# Designing a nanobody against a putative restriction endonuclease domain

The target, a bacterial putative restriction endonuclease domain-containing protein: MSKPYEELFGGEICLRPPPGPRHEEICKRLHDRVATSVGNGSVVQLLSPRTRIALSLDTEVAPDLTLVMAANQKPFLVVEIVSPEDHRWDTVTKKSLYEEIKIPRLWMVDPRYNNVEVYHAGQYGLTLKQILAVRDVLSDPLLPDFQYAMSELFKA

The starting nanobody, with both chains numbered sequentially: QVQLQESGGGLVQAGGSLRLTCALSERIFSDYALGWFRQPPGKEREFVASLGRSGKLSHYTDSVKGRFTISRDNAENTLYLQMNSLKTEDTAVYYCAALGGFVHTSLSSADYWGQGTQVTVSS

This is the structural model for those sequences.
């Protein structure tokens, strides 16, 4: 059982409930696969789950998975795994924050529907590039050693 | 050139306490998250504690949780590290840092460093 964690939104401390078992299983699977793929000496570094990142003076978020550029710790990829306890404002608010900082990659993983929404930064904000279903494979040209079958990510 | 200055280090017996102080320029104090790092003898510099730019959230490395407290005095532009229940493992040069990066536990987020103050904990 994971522990509760804190985020800061617009100067307000938000205590997030502990993620449930399925959330944590998916989180672990994704972390293990990404860790294998980015290796030592990579230009990116994988942070521990829910490591807080400071987006502004009064906003600090704790994504389920974060890759940063190794040289300057700037976020490159953020992954949010949707929990049944999440409210609409949580996911919409976080997407808007990532859009404001022009995060290059955002993956929204939804274990309720076994899908992954893949967003890339574009001129007008985050652009939805793909919605991956169980039959699909997650990959990104900027992570050339990373491929992951969604059937493996979402298996029971 | 010197924009952060630590003081308060010294020799203390295990179980004792010290309070480290970091005096900062007004600009650095207002514009950055603030942190304490340390370099034990023969080891790399490591994270100890940080305080976000808002002053509302702190983070501590596991080995110091419950024993160390980071705090700030906005009127004096001063960062503190209160160290209680000191152990010999806490022996290190302690550095204050101004953190401009995204990850306040990372050395790579530090834009400015103090010169360091030695803390030695004897058994």
């Amino acid at each position: 059982m994971s522990k509760p964690y804190e985020e800061l939104f617009g100067g307000e401390i938000c205590l997030r409930p502990p993620p449930g078992p399925r959330h944590e299983e998916i989180c672990k699977r994704l972390h293990d696969r990404v860790a294998t793929s980015v290796g030592n000496g990579s230009v990116v570094q994988l942070l521990s789950p829910r490591t807080r990142i400071a987006l502004s003076l009064d906003t600090e978020v704790a994504p389920d998975l974060t890759l940063v550029m190794a040289a300057n710790q700037k976020p490159f990829l953020v992954v949010e795994i949707v929990s049944p306890e999440d409210h609409r404002w949580d996911t919409v608010t976080k997407k808007s924050l990532y859009e404001e900082i022009k995060i290059p990659r955002l993956w929204m993983v939804d274990p309720r529907y076994n899908n992954v929404e893949v967003y890339h930064a574009g001129q007008y904000g985050l652009t939805l590039k793909q919605i991956l279903a169980v039959r699909d494979v997650l990959s990104d040209p900027l992570l050339p050693d990373f491929q992951y079958a969604m059937s493996e990510l979402f298996k029971a | 050139q010197v924009q952060l200055q630590e003081s308060g280090g010294g020799l203390v017996q295990a179980g004792g306490s010290l309070r480290l102080t970091c005096a900062l320029s007004e600009r650095i104090f207002s514009d950055y998250a603030l942190g304490w790092f340390r370099q034990p003898p023969g080891k790399e510099r490591e994270f100890v504690a940080s305080l976000g730019r808002s002053g509302k959230l702190s983070h501590y490395t596991d080995s110091v949780k419950g024993r160390f407290t980071i705090s700030r005095d906005n009127a004096e532009n001063t960062l503190y590290l209160q160290m209680n229940s000191l152990k010999t493992e806490d022996t290190a040069v302690y550095y204050c840092a101004a953190l401009g990066g995204f990850v306040h536990t990372s050395l790579s987020s530090a834009d400015y460093w103090g010169q360091g103050t030695q803390v030695t904990v004897s058994s």

All structures here are computed, as is every verdict on whether a change strengthens, weakens or preserves binding.

## R53Y/H59D/F102W

What does R53Y/H59D/F102W, spanning CDR2 and CDR3, do to the starting design? Computed binding goes down sharply. Originally, binder R53 rests against target L57, H59 grazes target R52, and F102 lies on target K74 and P75 while its backbone hydrogen-bonds with target A54. The new design has no reliable pose, so its contacts cannot explain the loss.

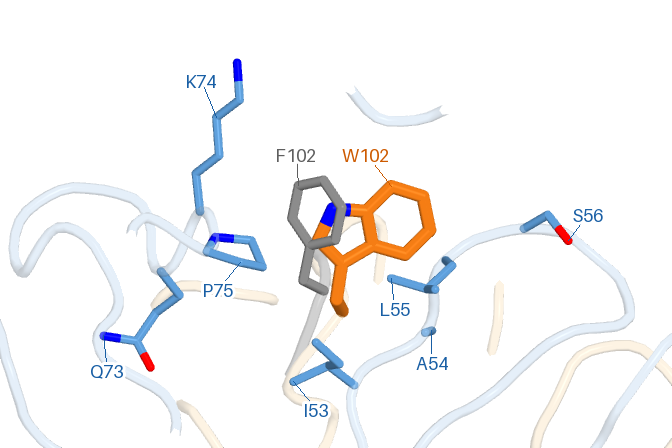
F102W overlaid on the earlier pose near target A54, K74 and P75, with the old side chain gray, the new one orange and target residues blue. Here and below, any dashes link polar atoms that lie close in one sampled model; a bond that most other predictions lack is treated as absent in the text.

## S58T/H59D/F102W

And S58T/H59D/F102W? Computed binding goes up, making this the running best. Binder T58 keeps serine's backbone hydrogen bond to target R52, while the negative D59 forms a salt bridge with that arginine. W102 retains the A54 bond, and its larger ring system adds contacts with target I53, L55, Q73 and I101. Elsewhere, binder L57 reaches target E60, and V103 meets target Q73.

The salt bridge and broader packing plausibly help, though neither is isolated. The previous design shares both of those changes, suggesting that R53Y hurts, S58T helps, or both.

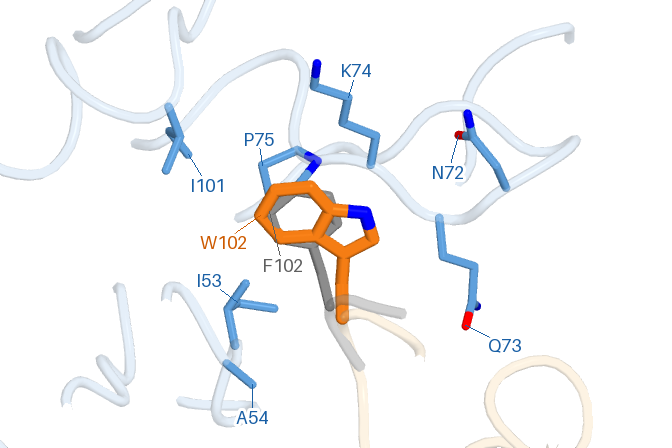
F102W with target I53, A54, Q73, K74, P75 and I101.

## L57V/V103Y/H104F

How does L57V/V103Y/H104F compare with the running best? Computed binding falls a long way. In CDR2, L57 nestles among target E6, E7, L8, I13, R52 and E60; in CDR3, V103 touches target Q73 and H104 touches target A54. No dependable pose emerges, but the shorter valine may fail to span leucine's site.

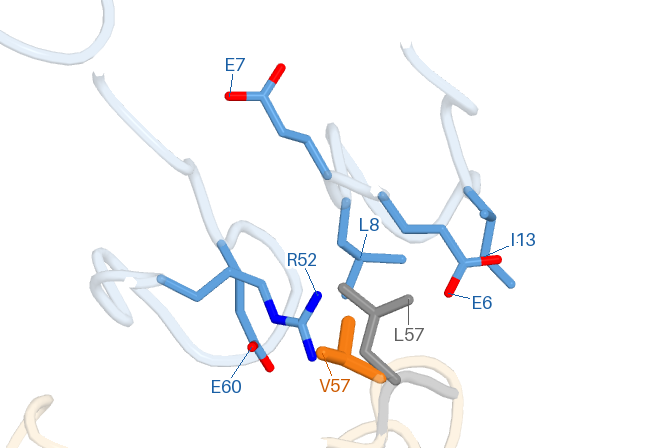
L57V overlaid on the earlier pose, with target E6, E7, L8, I13, R52 and E60.

## K56V/L57Y/S106T

What about K56V/L57Y/S106T? Computed binding drops steeply, and the pose becomes uncertain. Binder K56 lies along target L8 and I13 and hydrogen-bonds to the target G11 backbone, a bond valine's side chain cannot make. Tyrosine may crowd position 57, while threonine adds a methyl where S106 hydrogen-bonds to target Q73.

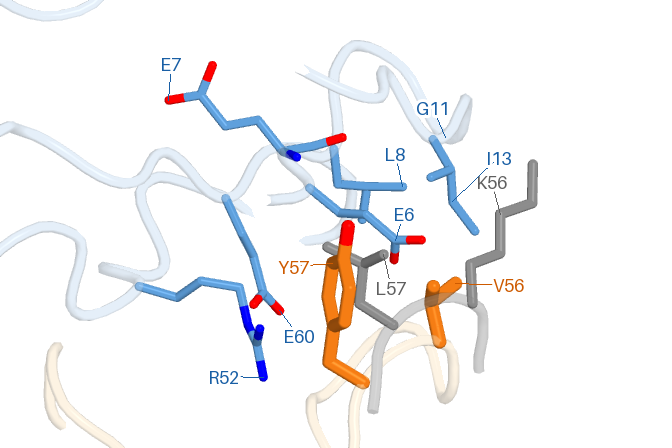
L57Y and K56V with target L8, G11, I13 and R52.

## G52S/L57Y/S109N

Where does G52S/L57Y/S109N take us? Far down in computed binding, with no trustworthy pose. Binder G52 and S109 only brush target E60 and Q73, respectively, so L57 has the most contact to lose. Its site may favor leucine's shape over both smaller and larger side chains, although the accompanying changes could be responsible.

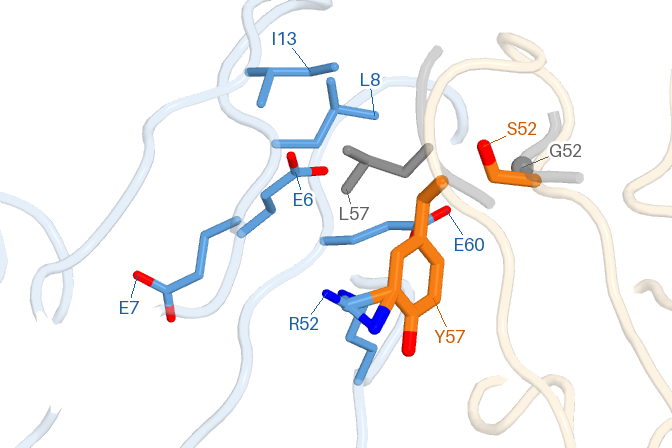
L57Y and G52S with target L8, I13, R52 and E60.

## W102E/V103Y/S109H

What happens with W102E/V103Y/S109H, all in CDR3? Computed binding goes down heavily. Glutamate brings a charge to the largely nonpolar patch that W102 covers, and two rings replace small residues beside target Q73. Either could be costly; the pose is too uncertain to tell.

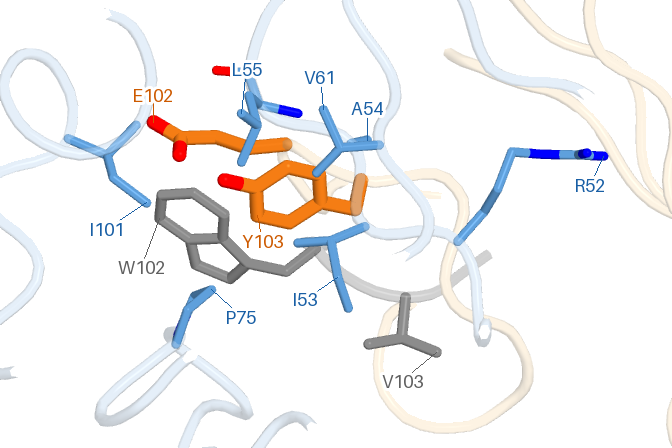
W102E and V103Y overlaid on the earlier pose, with target I53, A54, P75 and I101.

## R53P/W102L/H104F

How does R53P/W102L/H104F fare? It brings a large fall in computed binding and no credible pose. Leucine is hydrophobic but offers less surface than W102 spreads across target K74, P75 and I101. Proline may distort CDR2 where R53 meets target L57, and the effect of phenylalanine beside target A54 cannot be separated out.

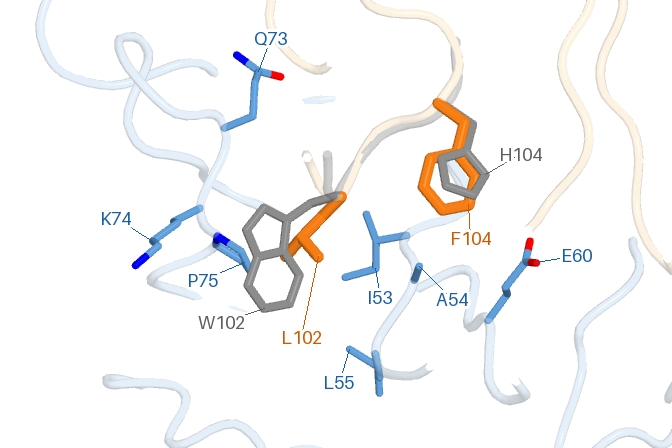
W102L and H104F with target A54, E60, K74 and P75.

## D59H/W102G/S108K

Which way does D59H/W102G/S108K move things? Computed binding goes far down, leaving the pose unresolved. Histidine gives up the negative charge that pairs with target R52, and glycine removes the whole side chain at 102. These seem likelier causes than replacing binder S108, which only skims target Q73.

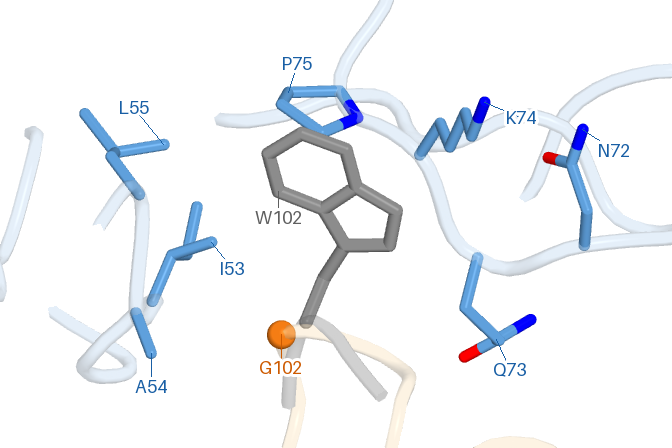
W102G with target I53, A54, K74 and P75.

## R53P/K56R/W102L

What follows from R53P/K56R/W102L? Computed binding sinks markedly, without a convincing pose. Arginine preserves the charge of K56 beside target L8 and G11, though with a broader tip. The proline and leucine recur from an earlier loss, which casts suspicion on that pair without distinguishing between them.

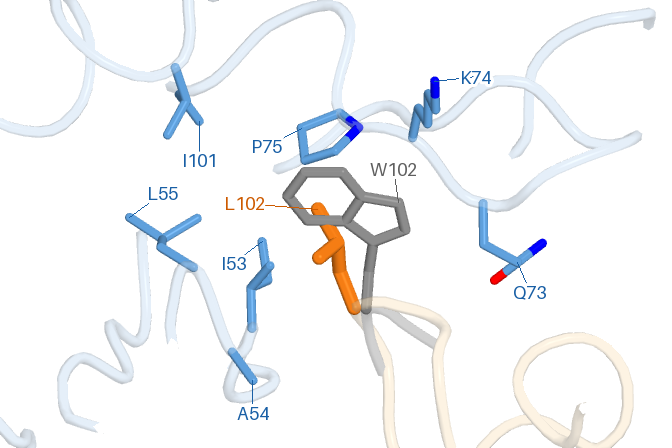
W102L with target I53, K74, P75 and I101.

## S54G/H104F/S108K

What do we get from S54G/H104F/S108K? Computed binding goes up, and this becomes the running best. In CDR3, F104 keeps histidine's contact with target A54 and adds target E60. The long K108 side chain rests on target Q73 and hydrogen-bonds to the target A70 backbone, whose carbonyl suits lysine's amino group.

In CDR2, G54 gives up serine's faint contacts with target L8 and L57. Binder K56 now touches only target L8, and W102 loses target I53 and L55. The new CDR3 contacts may outweigh these losses, but no single change can claim the gain. Both H104F and S108K appear in earlier losses, so their companions evidently matter.

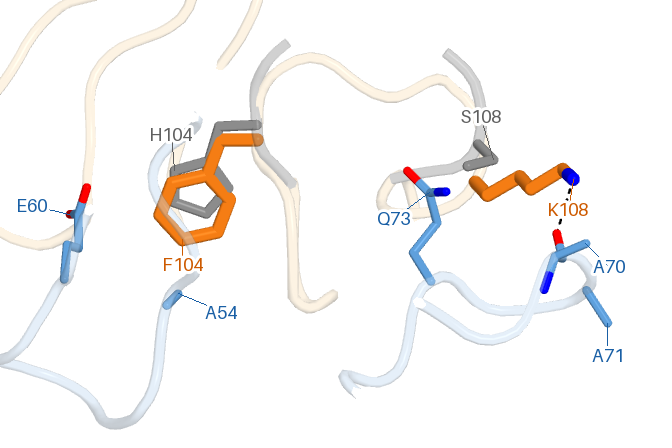
S108K and H104F with target A54, E60, A70 and Q73.

## K56Y/W102Y/K108Y

What does K56Y/W102Y/K108Y do to this running best? Computed binding goes down substantially. Tyrosines replace two flexible, positive lysines, one against target L8 and one bonded to target A70, and put a smaller ring at 102. With no firm pose, the blame cannot be divided.

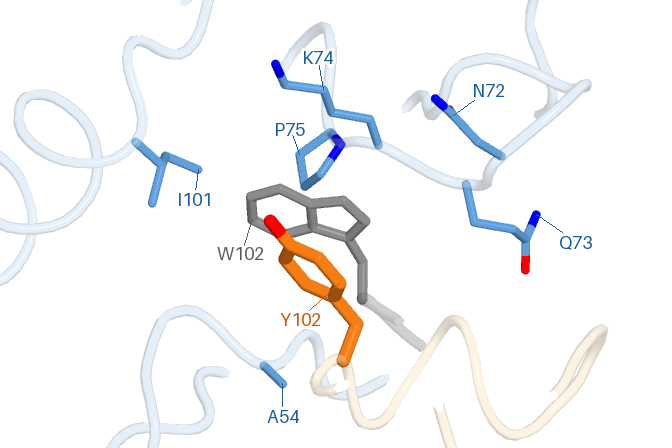
W102Y overlaid on the earlier pose, with target Q73, K74, P75 and I101.

## R53Y/D59S/W102F

And R53Y/D59S/W102F? Computed binding ends up far lower, with an unreliable pose. Serine cannot make the salt bridge to target R52, and tyrosine again displaces the arginine against target L57. Phenylalanine at 102 supports a pose in the starting design, so its smaller surface is probably only part of the explanation.

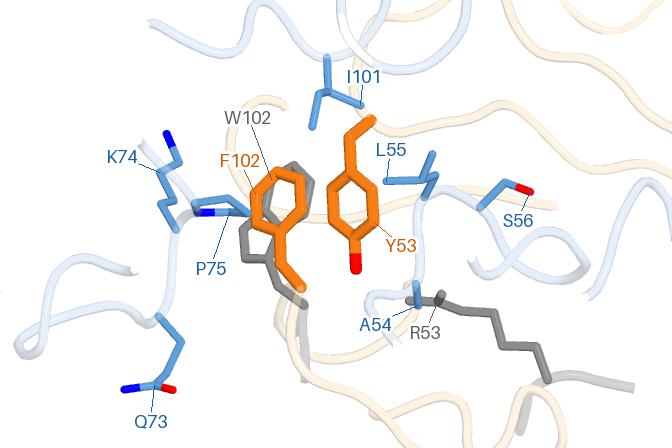
W102F and R53Y with target A54, S56, K74 and P75.

## R53P/W102L/S106D

What comes of R53P/W102L/S106D? Computed binding plunges, and no clear pose remains. Alongside the familiar proline and leucine, aspartate puts a charge where binder S106 hydrogen-bonds to target Q73. The pair fares badly without S106D too, so we learn little about aspartate.

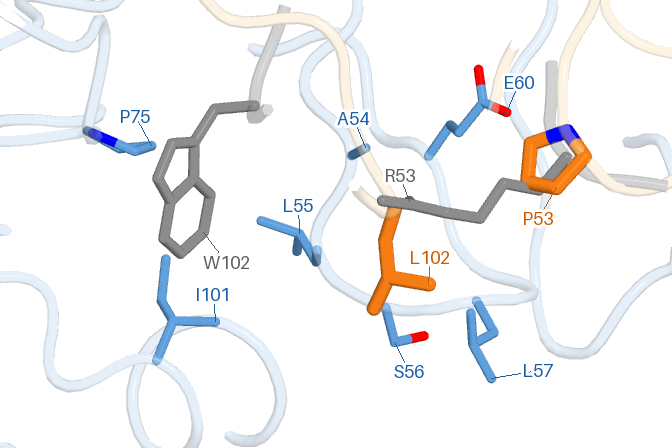
W102L and R53P overlaid on the earlier pose, with target A54, L57, P75 and I101.

## K56R/W102G/F104V

How about K56R/W102G/F104V? Computed binding goes down by a wide margin. Both aromatic side chains flanking target A54 disappear, and arginine replaces the lysine on target L8. Lost CDR3 packing is a reasonable guess, though there is no secure pose to confirm it.

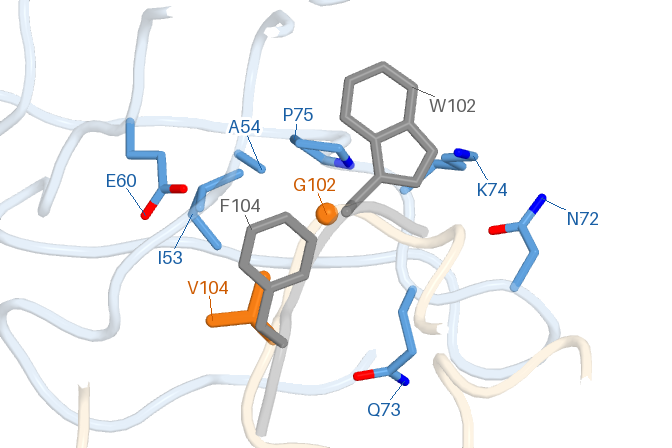
W102G and F104V with target A54, E60, K74 and P75.

## D31E/T58V/F104E

What is the effect of D31E/T58V/F104E? A large drop in computed binding, with no settled pose. D31 in CDR1 scarcely meets target L57, and T58 bonds to target R52 through backbone atoms that valine retains. Glutamate at 104 is the likelier problem, since it removes a ring from target A54 and could repel target E60.

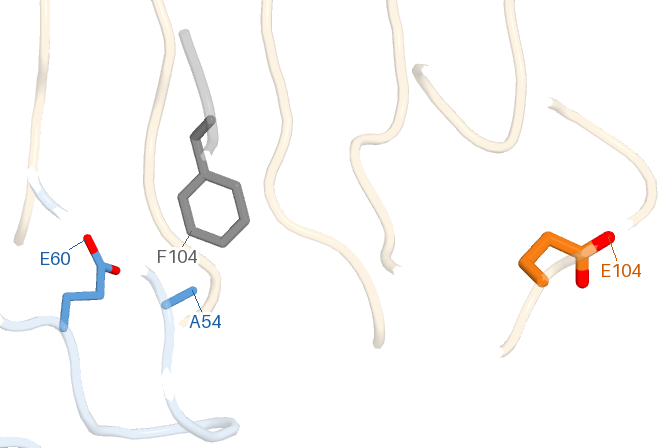
F104E overlaid on the earlier pose, with target A54 and E60.

## The overall best design

The best design carries S54G/S58T/H59D/F102W/H104F/S108K. It has a confidently modelled interface and far higher computed binding than the start.

Its sequence: QVQLQESGGGLVQAGGSLRLTCALSERIFSDYALGWFRQPPGKEREFVASLGRGGKLTDYTDSVKGRFTISRDNAENTLYLQMNSLKTEDTAVYYCAALGGWVFTSLKSADYWGQGTQVTVSS

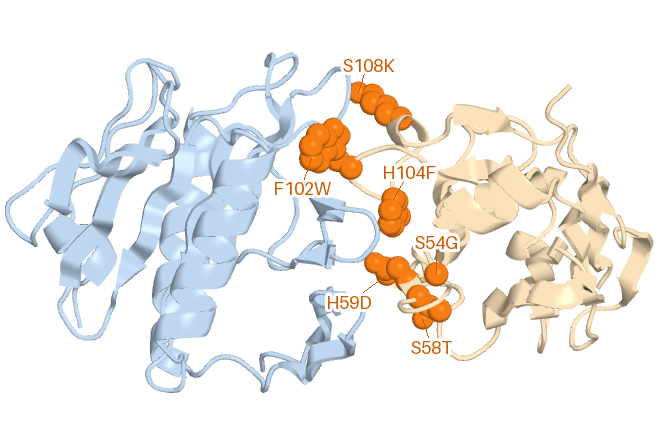
The final complex, with the target pale blue, the binder pale orange and changed side chains as orange spheres.

## What this target wants

The predictions favor a binder that engages through CDR2 and CDR3, although these combined changes leave each position's share uncertain. In CDR2, they favor leucine at 57 against target L8, I13 and their neighbors, a backbone hydrogen bond from 58 to target R52, and aspartate at 59 to pair with that arginine. Binder R53 and K56 supply long side chains against target L57 and L8.

In CDR3, they favor tryptophan at 102, covering target Q73, K74, P75 and I101 while its backbone bonds to target A54, and phenylalanine at 104 over target A54 and E60. Around target Q73, they favor compact valine at 103, hydrogen-bonding serine at 106, and lysine at 108 reaching the target A70 backbone.

The predictions argue against resizing binder L57, shrinking W102, removing the charge of D59, putting glutamate at 102 or 104, or placing proline or tyrosine at 53.